# A minibinder against rice GSTU6

The C-terminal domain of the probable glutathione S-transferase GSTU6, from Oryza sativa subsp. japonica, poses a problem of mixed chemistry. Its largely helical site sets aromatic and aliphatic side chains beside charged groups and exposed backbone. A partner must cover the nonpolar surface without leaving polar atoms cut off from both water and hydrogen bonds.

The target sequence: DPYERAVARFWAAYVDDKVRPAWLAILFGSKTEEERAAAVAQAVAALETLEGAFGECSKGKPFFGGDGVGFVDVVLGGYLGWFTAIDKLIGRRLIDPARTPALAAWEERFRATDAAKGVVPDDADKLLEFRQTLL

The starting minibinder, 85 residues long: DDDDEEEDKELVEALKESFGGKIGPEMLEKIKKDPKLKEGFEELIKANKDAISVEGNKVKLSDDVKKMIKLVLYFNQYVIPLLFV

In silico complex, binder last:
């Protein structure tokens, strides 16, 4: 379906344009707490927008792709490991069940897929150690 | 001497292992210090994203596409920070 393909391409680009720079700023680009707080606010706002996109793309199914992993799932899912590290760094959840419950449930389902197992890490301490080698 | 080409092959082998395992600090330093390896890896990931077959909102899964998905996830997790810093 050309329409569904266009919608998926749009939201994948949204993730790369809004979510990627936000988490990079939180972990690597912020020099002050004010800058980090602004980057966190940007990430939260983008995720709230994606909560609505999930509803429209999934149509009640488990993934952005519906019954199975779609393009948006892959692009957003690739950042989940760093979200785990950020959650520990800032002391709260970026994908917060109180704000974005569908994304929170989706994260658990995506991490359980064959595509994500063994690739998307869940050890915040190891990720923060890796981050330190880059700083 | 073909040191740069041998390092490219070493990087490829280490990345293959990373899809089933770990990235070591030595490997990360090689990627970080070599703009040619960074650029080559960026082009590999871009080509894989372009090759991922999409029907509407769904990824068509074959063994090759599953490998490409894992490469994109790996790139987003480990390579993007290297390119930023």
């Amino acid at each position: 379906d050309p329409y569904e393909r266009a919608v998926a391409r749009f939201w994948a680009a949204y993730v790369d344009d809004k979510v990627r720079p936000a988490w990079l700023a939180i972990l690597f680009g912020s020099k002050t707490e004010e800058e980090r707080a602004a980057a966190v606010a940007q990430a939260v706002a983008a995720l709230e927008t994606l909560e609505g996109a999930f509803g429209e793309c999934s149509k009640g199914k488990p993934f952005f792709g519906g019954d199975g992993v779609g393009f948006v799932d892959v692009v957003l899912g690739g950042y989940l490991g760093w979200f785990t590290a950020i959650d520990k760094l800032i002391g709260r959840r970026l994908i917060d069940p109180a704000r974005t419950p569908a994304l929170a449930a989706w994260e658990e389902r995506f991490r359980a897929t064959d595509a994500a197992k063994g690739v998307v890490p869940d050890d915040a301490d190891k990720l923060l150690e890796f981050r330190q080698t880059l700083l | 001497d073909d040191d740069d080409e041998e390092e490219d092959k070493e990087l490829v082998e280490a990345l293959k292992e990373s899809f089933g395992g770990k990235i070591g600090p030595e490997m990360l330093e090689k990627i970080k210090k070599d703009p040619k390896l960074k650029e080559g890896f960026e082009e590999l990931i871009k080509a894989n994203k372009d090759a991922i077959s999409v029907e509407g909102n769904k990824v068509k899964l074959s063994d090759d596409v599953k490998k490409m998905i894992k490469l994109v996830l790996y790139f987003n997790q480990y390579v993007i920070p290297l390119l930023f810093v």

All structures and binding effects described here come from prediction, with none measured. Each trial mutates the working design, meaning the best so far, and is compared with it.

## Helix 4 and the strand contact

Trial 1 makes I69S and K70V in binder helix 4. I69 rests against target V74, while K70 meets target V119 and hydrogen bonds to the backbone of target D114. From what the model says, the pair likely diminishes binding. No reliable pose emerges, but serine offers less nonpolar surface and valine cannot make lysine's hydrogen bond, so either may contribute.

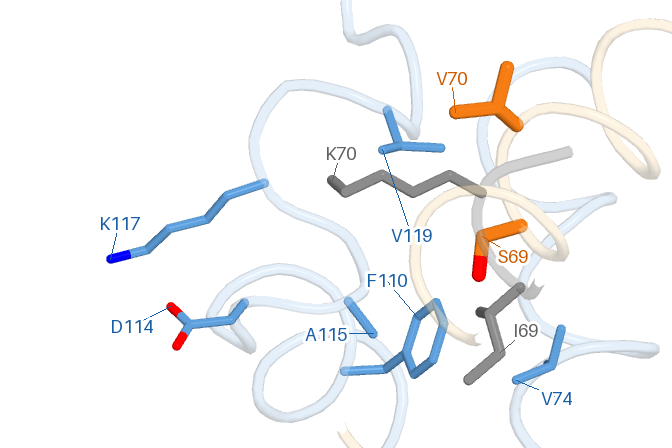
I69S and K70V near target V74, F110, D114 and V119, with old side chains gray, new ones orange and target residues blue. In every panel, a dashed line is a polar contact in that particular model; only those that persist from model to model count as bonds in the text.

Trial 2 pairs G56D with I80M. The loop residue G56 grazes target D1, E4, R5 and A8, and I80 in helix 4 lies against target R20, W23, L24 and Y79. The prediction on this target is a probable impairment. The variant's placement is uncertain. Aspartate may be unwelcome near the acidic residues, or flexible methionine may fit less snugly than isoleucine.

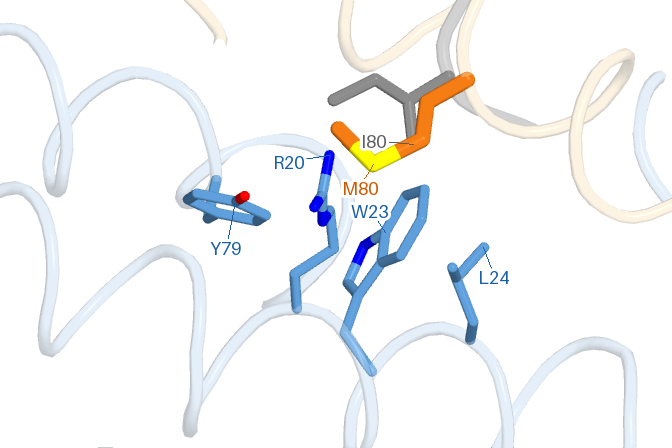
I80M beside target R20, W23, L24 and Y79.

Trial 3 introduces V59Y and P81F. In strand 2, V59 pairs backbone to backbone with target V69 and touches target G70; in helix 4, P81 meets target W23, F28 and W82. When introduced into this binder, these mutations are predicted to impair binding. The new contacts are unresolved, though either ring could crowd its site. The starting sequence remains the working design.

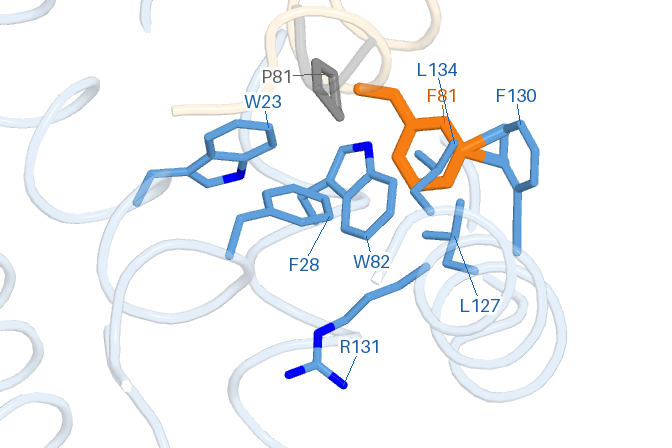
P81F among target W23, F28, W82, F130 and L134.

## Helices 1 and 4 across the site

Trial 4 combines E10L with Q77A. E10 in helix 1 has no consistent partner. Q77 in helix 4 touches target G81, W82 and P121, hydrogen bonding to the G81 backbone and, through its own backbone, to W82. Carrying both mutations, the binder is predicted to be far stronger, and it becomes the working design.

In a shifted pose, A77 keeps the W82 bond and P121 contact, and L10 reaches target R5. Binder L11 now meets target G70 and F71, and binder A14 also meets F71. Binder K49 loses a salt bridge to target D16, and binder K70 its bond to target D114. The smaller residue at 77 may let the binder settle differently while leucine helps engage helix 1, but their contributions are not separated.

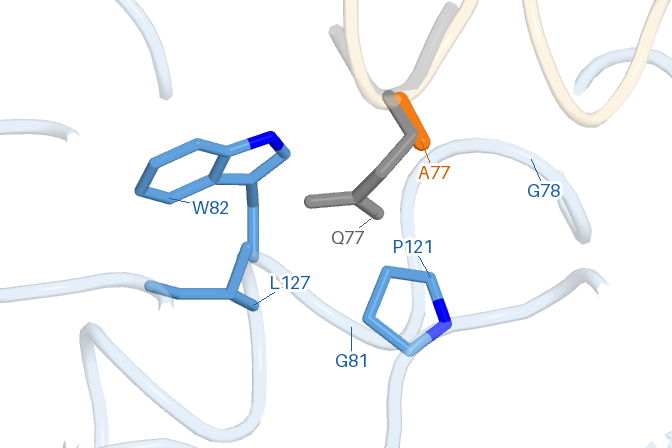
Q77A beside target G78, G81, W82 and P121.

Trial 5 makes A77G and P81A, changing the alanine beside target W82 and P121 and the proline against target W23, F28 and W82. According to the model, this likely diminishes binding greatly. The pose moves: G77 keeps the W82 bond but loses P121, and A81 only brushes target F130 and L134. Binder N76 and F84 lose target Y79 and G29, respectively. The smaller residues probably leave too little surface in contact.

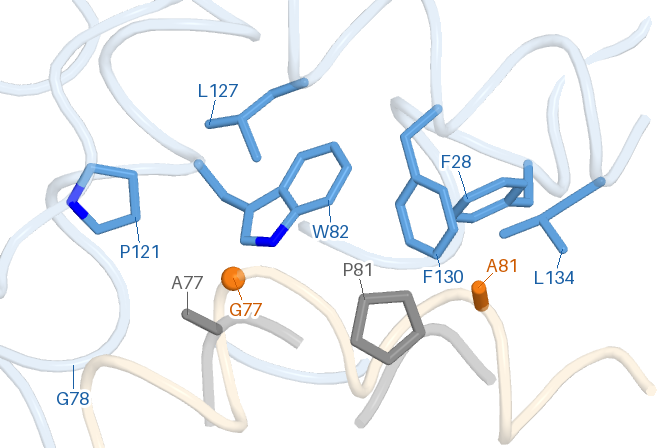
A77G and P81A with target F28, W82, P121, F130 and L134.

Trial 6 makes L10E, A14G and A77S, at residues touching target R5, F71, and W82 with P121, respectively. The computed result is a probable large impairment, with no dependable pose. Each mutation reduces nonpolar character at the interface, and glycine may also loosen helix 1.

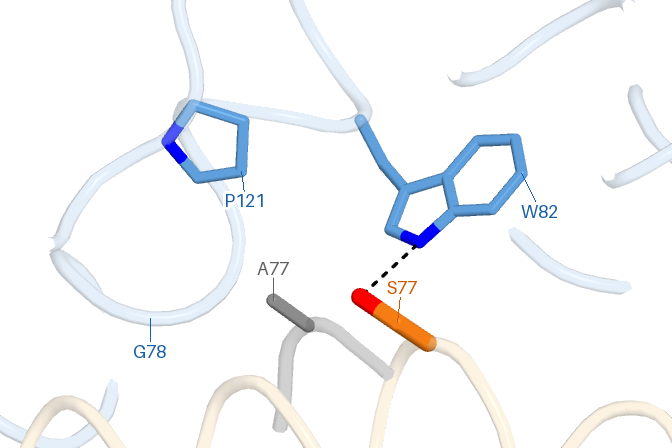
A77S beside target G78, W82 and P121.

Trial 7 pairs L11M with P81L. L11 covers target G70 and F71, and P81 sits against the aromatic cluster of target W23, F28 and W82. In this binder, the pair is expected to impair binding severely. The model cannot place the variant reliably. Both replacements are hydrophobic, which suggests that shape matters at one or both positions.

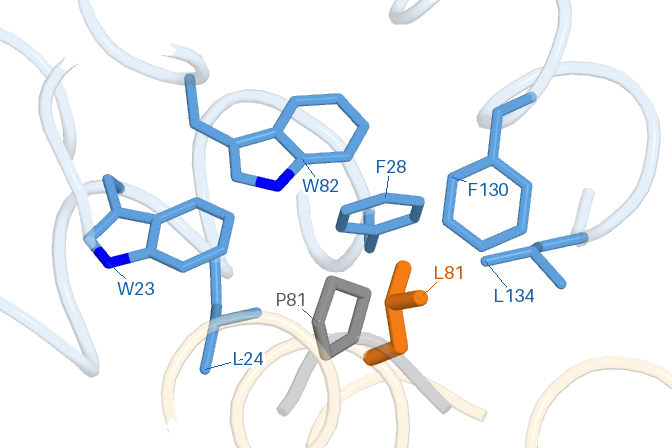
P81L, laid onto the earlier design's pose, near target W23, F28 and W82.

Trial 8 brings A14F, I69M and F84S. A14 touches target F71, I69 touches target V74, and F84, at the end of helix 4, covers target L24, F28 and G29. With these mutations, the modelled binder is probably far weaker than the working design. Its pose is unsettled; crowding at 14, a changed fit at 69 and the missing ring at 84 are all plausible causes.

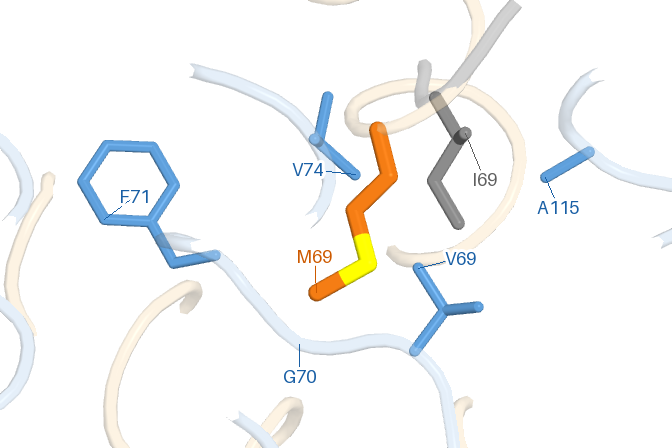
I69M beside target V69, G70, F71, V74 and A115.

Trial 9 makes N76R and P81I. N76 hydrogen bonds to the backbone of target V75 and lies against target G78 and Y79, while P81 faces the aromatic cluster. From what the model says, binding likely falls sharply. No trustworthy contacts emerge. Arginine may be too long for asparagine's niche, and branched isoleucine may be a poor substitute for proline's compact ring.

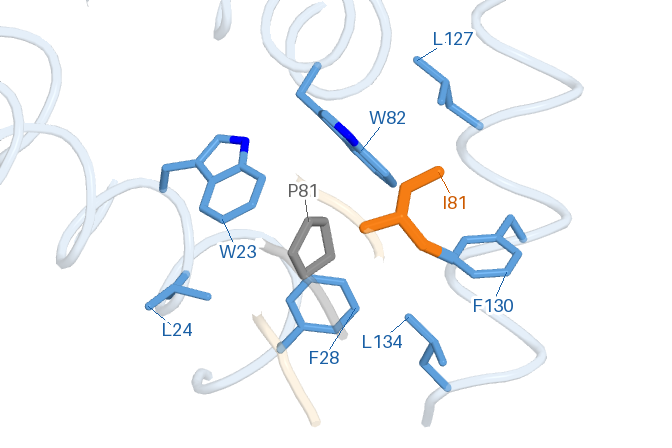
P81I among target W23, L24, F28 and W82.

## The flanks and centre of the helical face

Trial 10 combines K70R and Y74V in helix 4, where K70 leans on target V119 and Y74 only skims it. On this target, the prediction is a probable wash, and neither mutation is kept. R70 and V74 reproduce the old contacts, suggesting that another long basic residue serves at 70 and that the ring at 74 adds little.

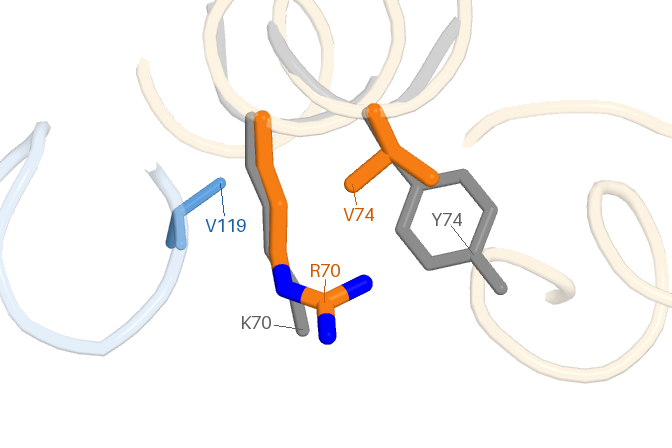
K70R and Y74V beside target V119.

Trial 11 makes S18Y, I45Q and F84Y. S18 in helix 1 touches target F71, I45 in helix 3 has no lasting target contact, and F84 covers target L24, F28 and G29. When introduced together, they improve predicted binding, and all three enter the working design.

Y18 lies against target D16, F71 and V75 and hydrogen bonds to D16. Y84 retains the phenylalanine's contacts, and Q45 stays out of the interface. Tyrosine at 18 seems well suited to a nonpolar patch bordered by an acid, although the trial does not isolate it.

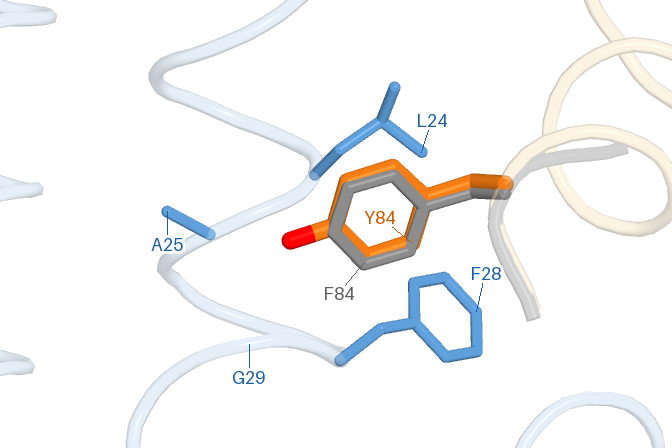
F84Y beside target L24, A25, F28 and G29.

Trial 12 pairs K9R with V85A. K9 in helix 1 has no regular target partner, and the terminal V85 touches target F28. Carrying the pair, the binder is predicted to be about as strong as the working design, which stays unchanged. Neither new residue holds a contact, so the valine's contact appears dispensable.

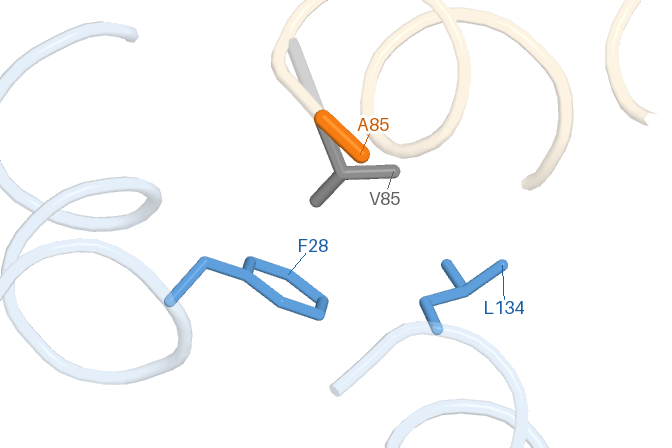
V85A near target F28 and L134.

Trial 13 combines K30R, Y74F and V85A. K30 in helix 2 makes no persistent contact, Y74 grazes target V119, and V85 meets target F28. By the model's account, the set likely has no effect on binding, and it is not kept. R30 remains unengaged, while F74 and A85 skim target V119 and L134. Binder A77 gains a backbone hydrogen bond with target G78, and binder I80 and L82 reach target W23 and F130, without evident net benefit.

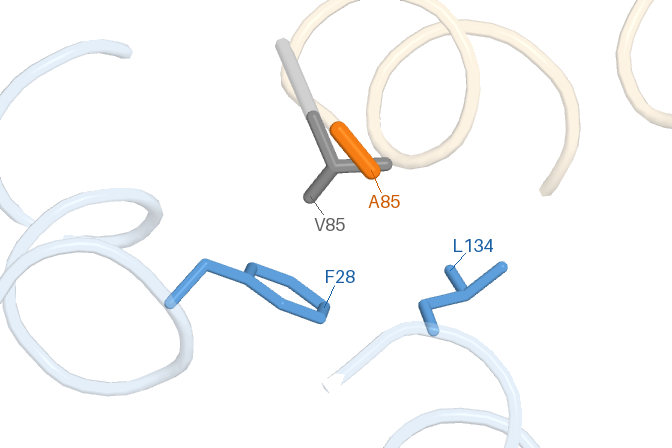
V85A with target F28 and L134.

Trial 14 makes L10M and A77P. L10 touches target R5; A77 touches target P121 and bonds through its backbone to target W82. The modelled effect is a probable large impairment. Both new residues keep these contacts, but binder N76 loses target Y79 and its bond to target V75. Binder Y78 trades target P121 for L127, and binder K70 and L73 gain target A115 and A116. Proline, lacking an amide hydrogen, may distort the helix here, though methionine could share responsibility.

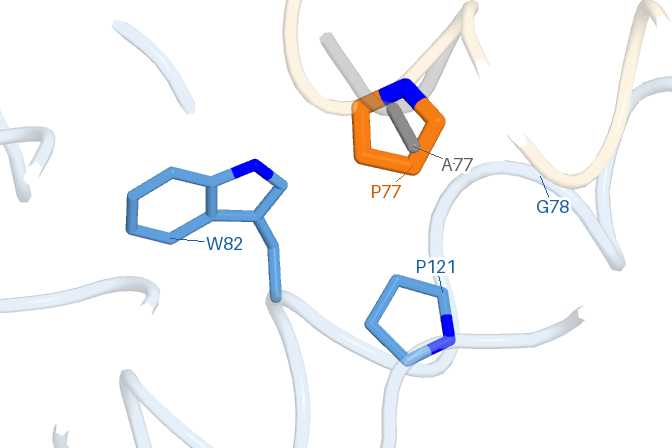
A77P beside target G78, W82 and P121.

## Helix 1 and the target's F71 patch

Trial 15 introduces E17Q, Y18V and K36V. E17 forms a salt bridge with target R9, Y18 spans target D16, F71 and V75, and K36 in helix 3 hydrogen bonds to the backbone of target T133. Placed in this binder, the mutations are predicted to impair binding greatly. The resulting pose is unreliable, but each removes a group needed for a salt bridge or hydrogen bond, and the losses may add up.

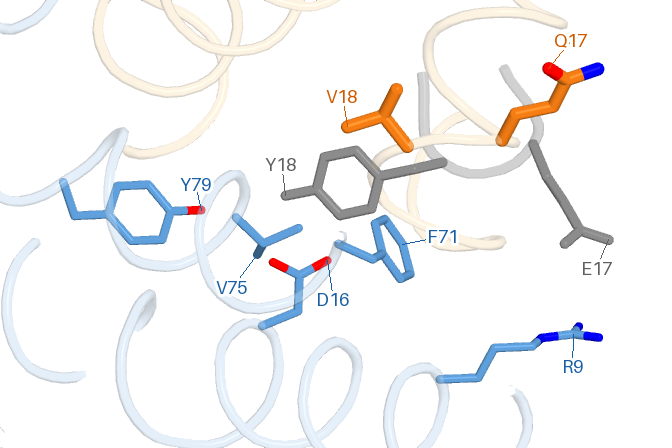
E17Q and Y18V, laid onto the earlier design's pose, near target R9, D16, F71 and V75.

Trial 16 makes L15Y, Y18H and Y74F. L15 rests on target F71 and V74, Y18 bonds to target D16 while covering F71 and V75, and Y74 brushes target V119. Carrying these, the binder is expected to be far weaker than the working design.

Y15 keeps leucine's partners and bonds to the backbone of target G70, while H18 retains target F71 and V75 but loses D16. Binder L73 loses target G77, and binder V85 gains target L134. Since Y74F is tolerated in trial 13, the shorter reach at 18 or added bulk at 15 is the likelier cause.

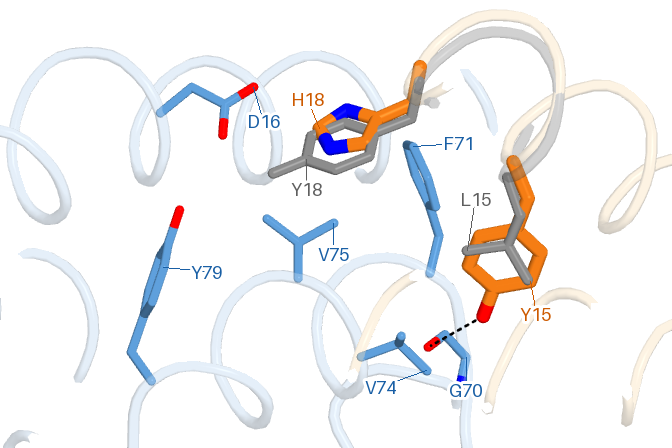
L15Y and Y18H with target D16, G70, F71, V74 and V75.

## Helix 3 and the contacts of helices 1 and 4

Trial 17 pairs K36R with V85A, changing the lysine bonded to the backbone of target T133 and the valine on target F28. From what the model says, binding is likely unchanged, and the working design stands. R36 exchanges the hydrogen bond for contact with target L134, which A85 also grazes, and binder A77 gains a backbone bond with target G78. This edge seems to accept alternative arrangements.

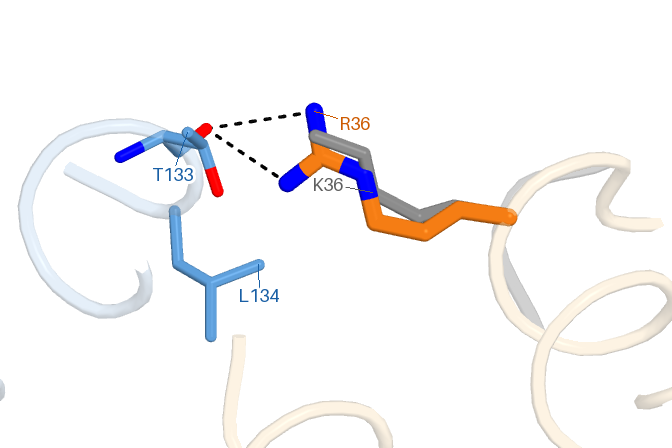
K36R beside target T133 and L134.

Trial 18 makes A14L, L15R and K70Y. A14 meets target F71, L15 meets target F71 and V74, and K70 meets target V119. The prediction is a probable large impairment, and the variant has no well-defined placement. Arginine would bring charge into a nonpolar patch, although the bulkier residues at 14 and 70 could also interfere.

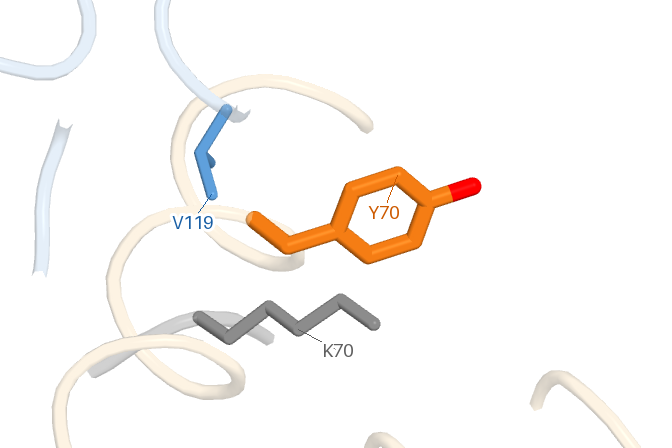
K70Y beside target V119.

Trial 19 combines K36R with Y78V. K36 bonds to the backbone of target T133, and Y78 in helix 4 lies against target P121. When introduced into this binder, the pair impairs predicted binding. R36 keeps the bond and touches target L134, as does binder V85, but V78 holds no contact. Because K36R is tolerated in trial 17, losing the ring against P121 is the more plausible explanation.

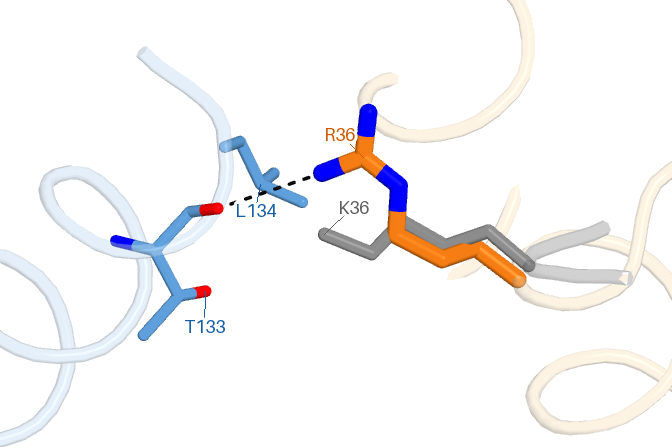
K36R with target T133 and L134.

## The interface as a whole

The best design overall is that of trial 11, carrying E10L, S18Y, I45Q, Q77A and F84Y. It is predicted to bind far better than the start, and its interface is modelled with confidence.

Its sequence: DDDDEEEDKLLVEALKEYFGGKIGPEMLEKIKKDPKLKEGFEELQKANKDAISVEGNKVKLSDDVKKMIKLVLYFNAYVIPLLYV

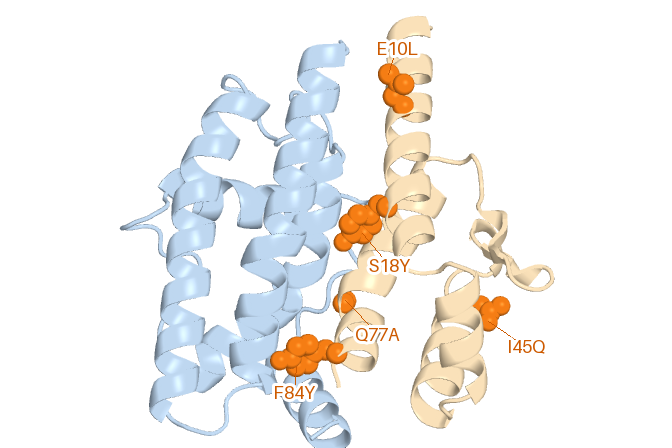
The whole final complex, with the target pale blue, the binder pale orange and side chains that differ from the start as orange spheres.

The predictions favor a binder that engages this target mainly through two helices, although the mutations come in groups and preferences at single positions are inferred. On helix 1, they favor leucines at 10, 11 and 15 and a small alanine at 14, covering target R5, G70, F71 and V74. Tyrosine at 18 links that patch to target D16, with binder E17 and K22 forming salt bridges to target R9 and D16.

On helix 4, they favor aliphatic residues at 69, 72 and 73 around target V74, asparagine at 76 to bond with the target backbone, and alanine at 77 beside target W82. An aromatic ring at 78 meets target P121, isoleucine at 80 meets target R20 and L24, proline at 81 fits the aromatic cluster, and a ring at 84 covers target L24, F28 and G29.

Binder positions 74 and 85 appear permissive, and arginine can replace lysine at 36 or 70. The predictions argue against charge or extra bulk at 14 and 15, shorter substitutes for tyrosine at 18, a long charged residue at 76, glycine, proline or polar residues at 77, and replacement of the proline at 81.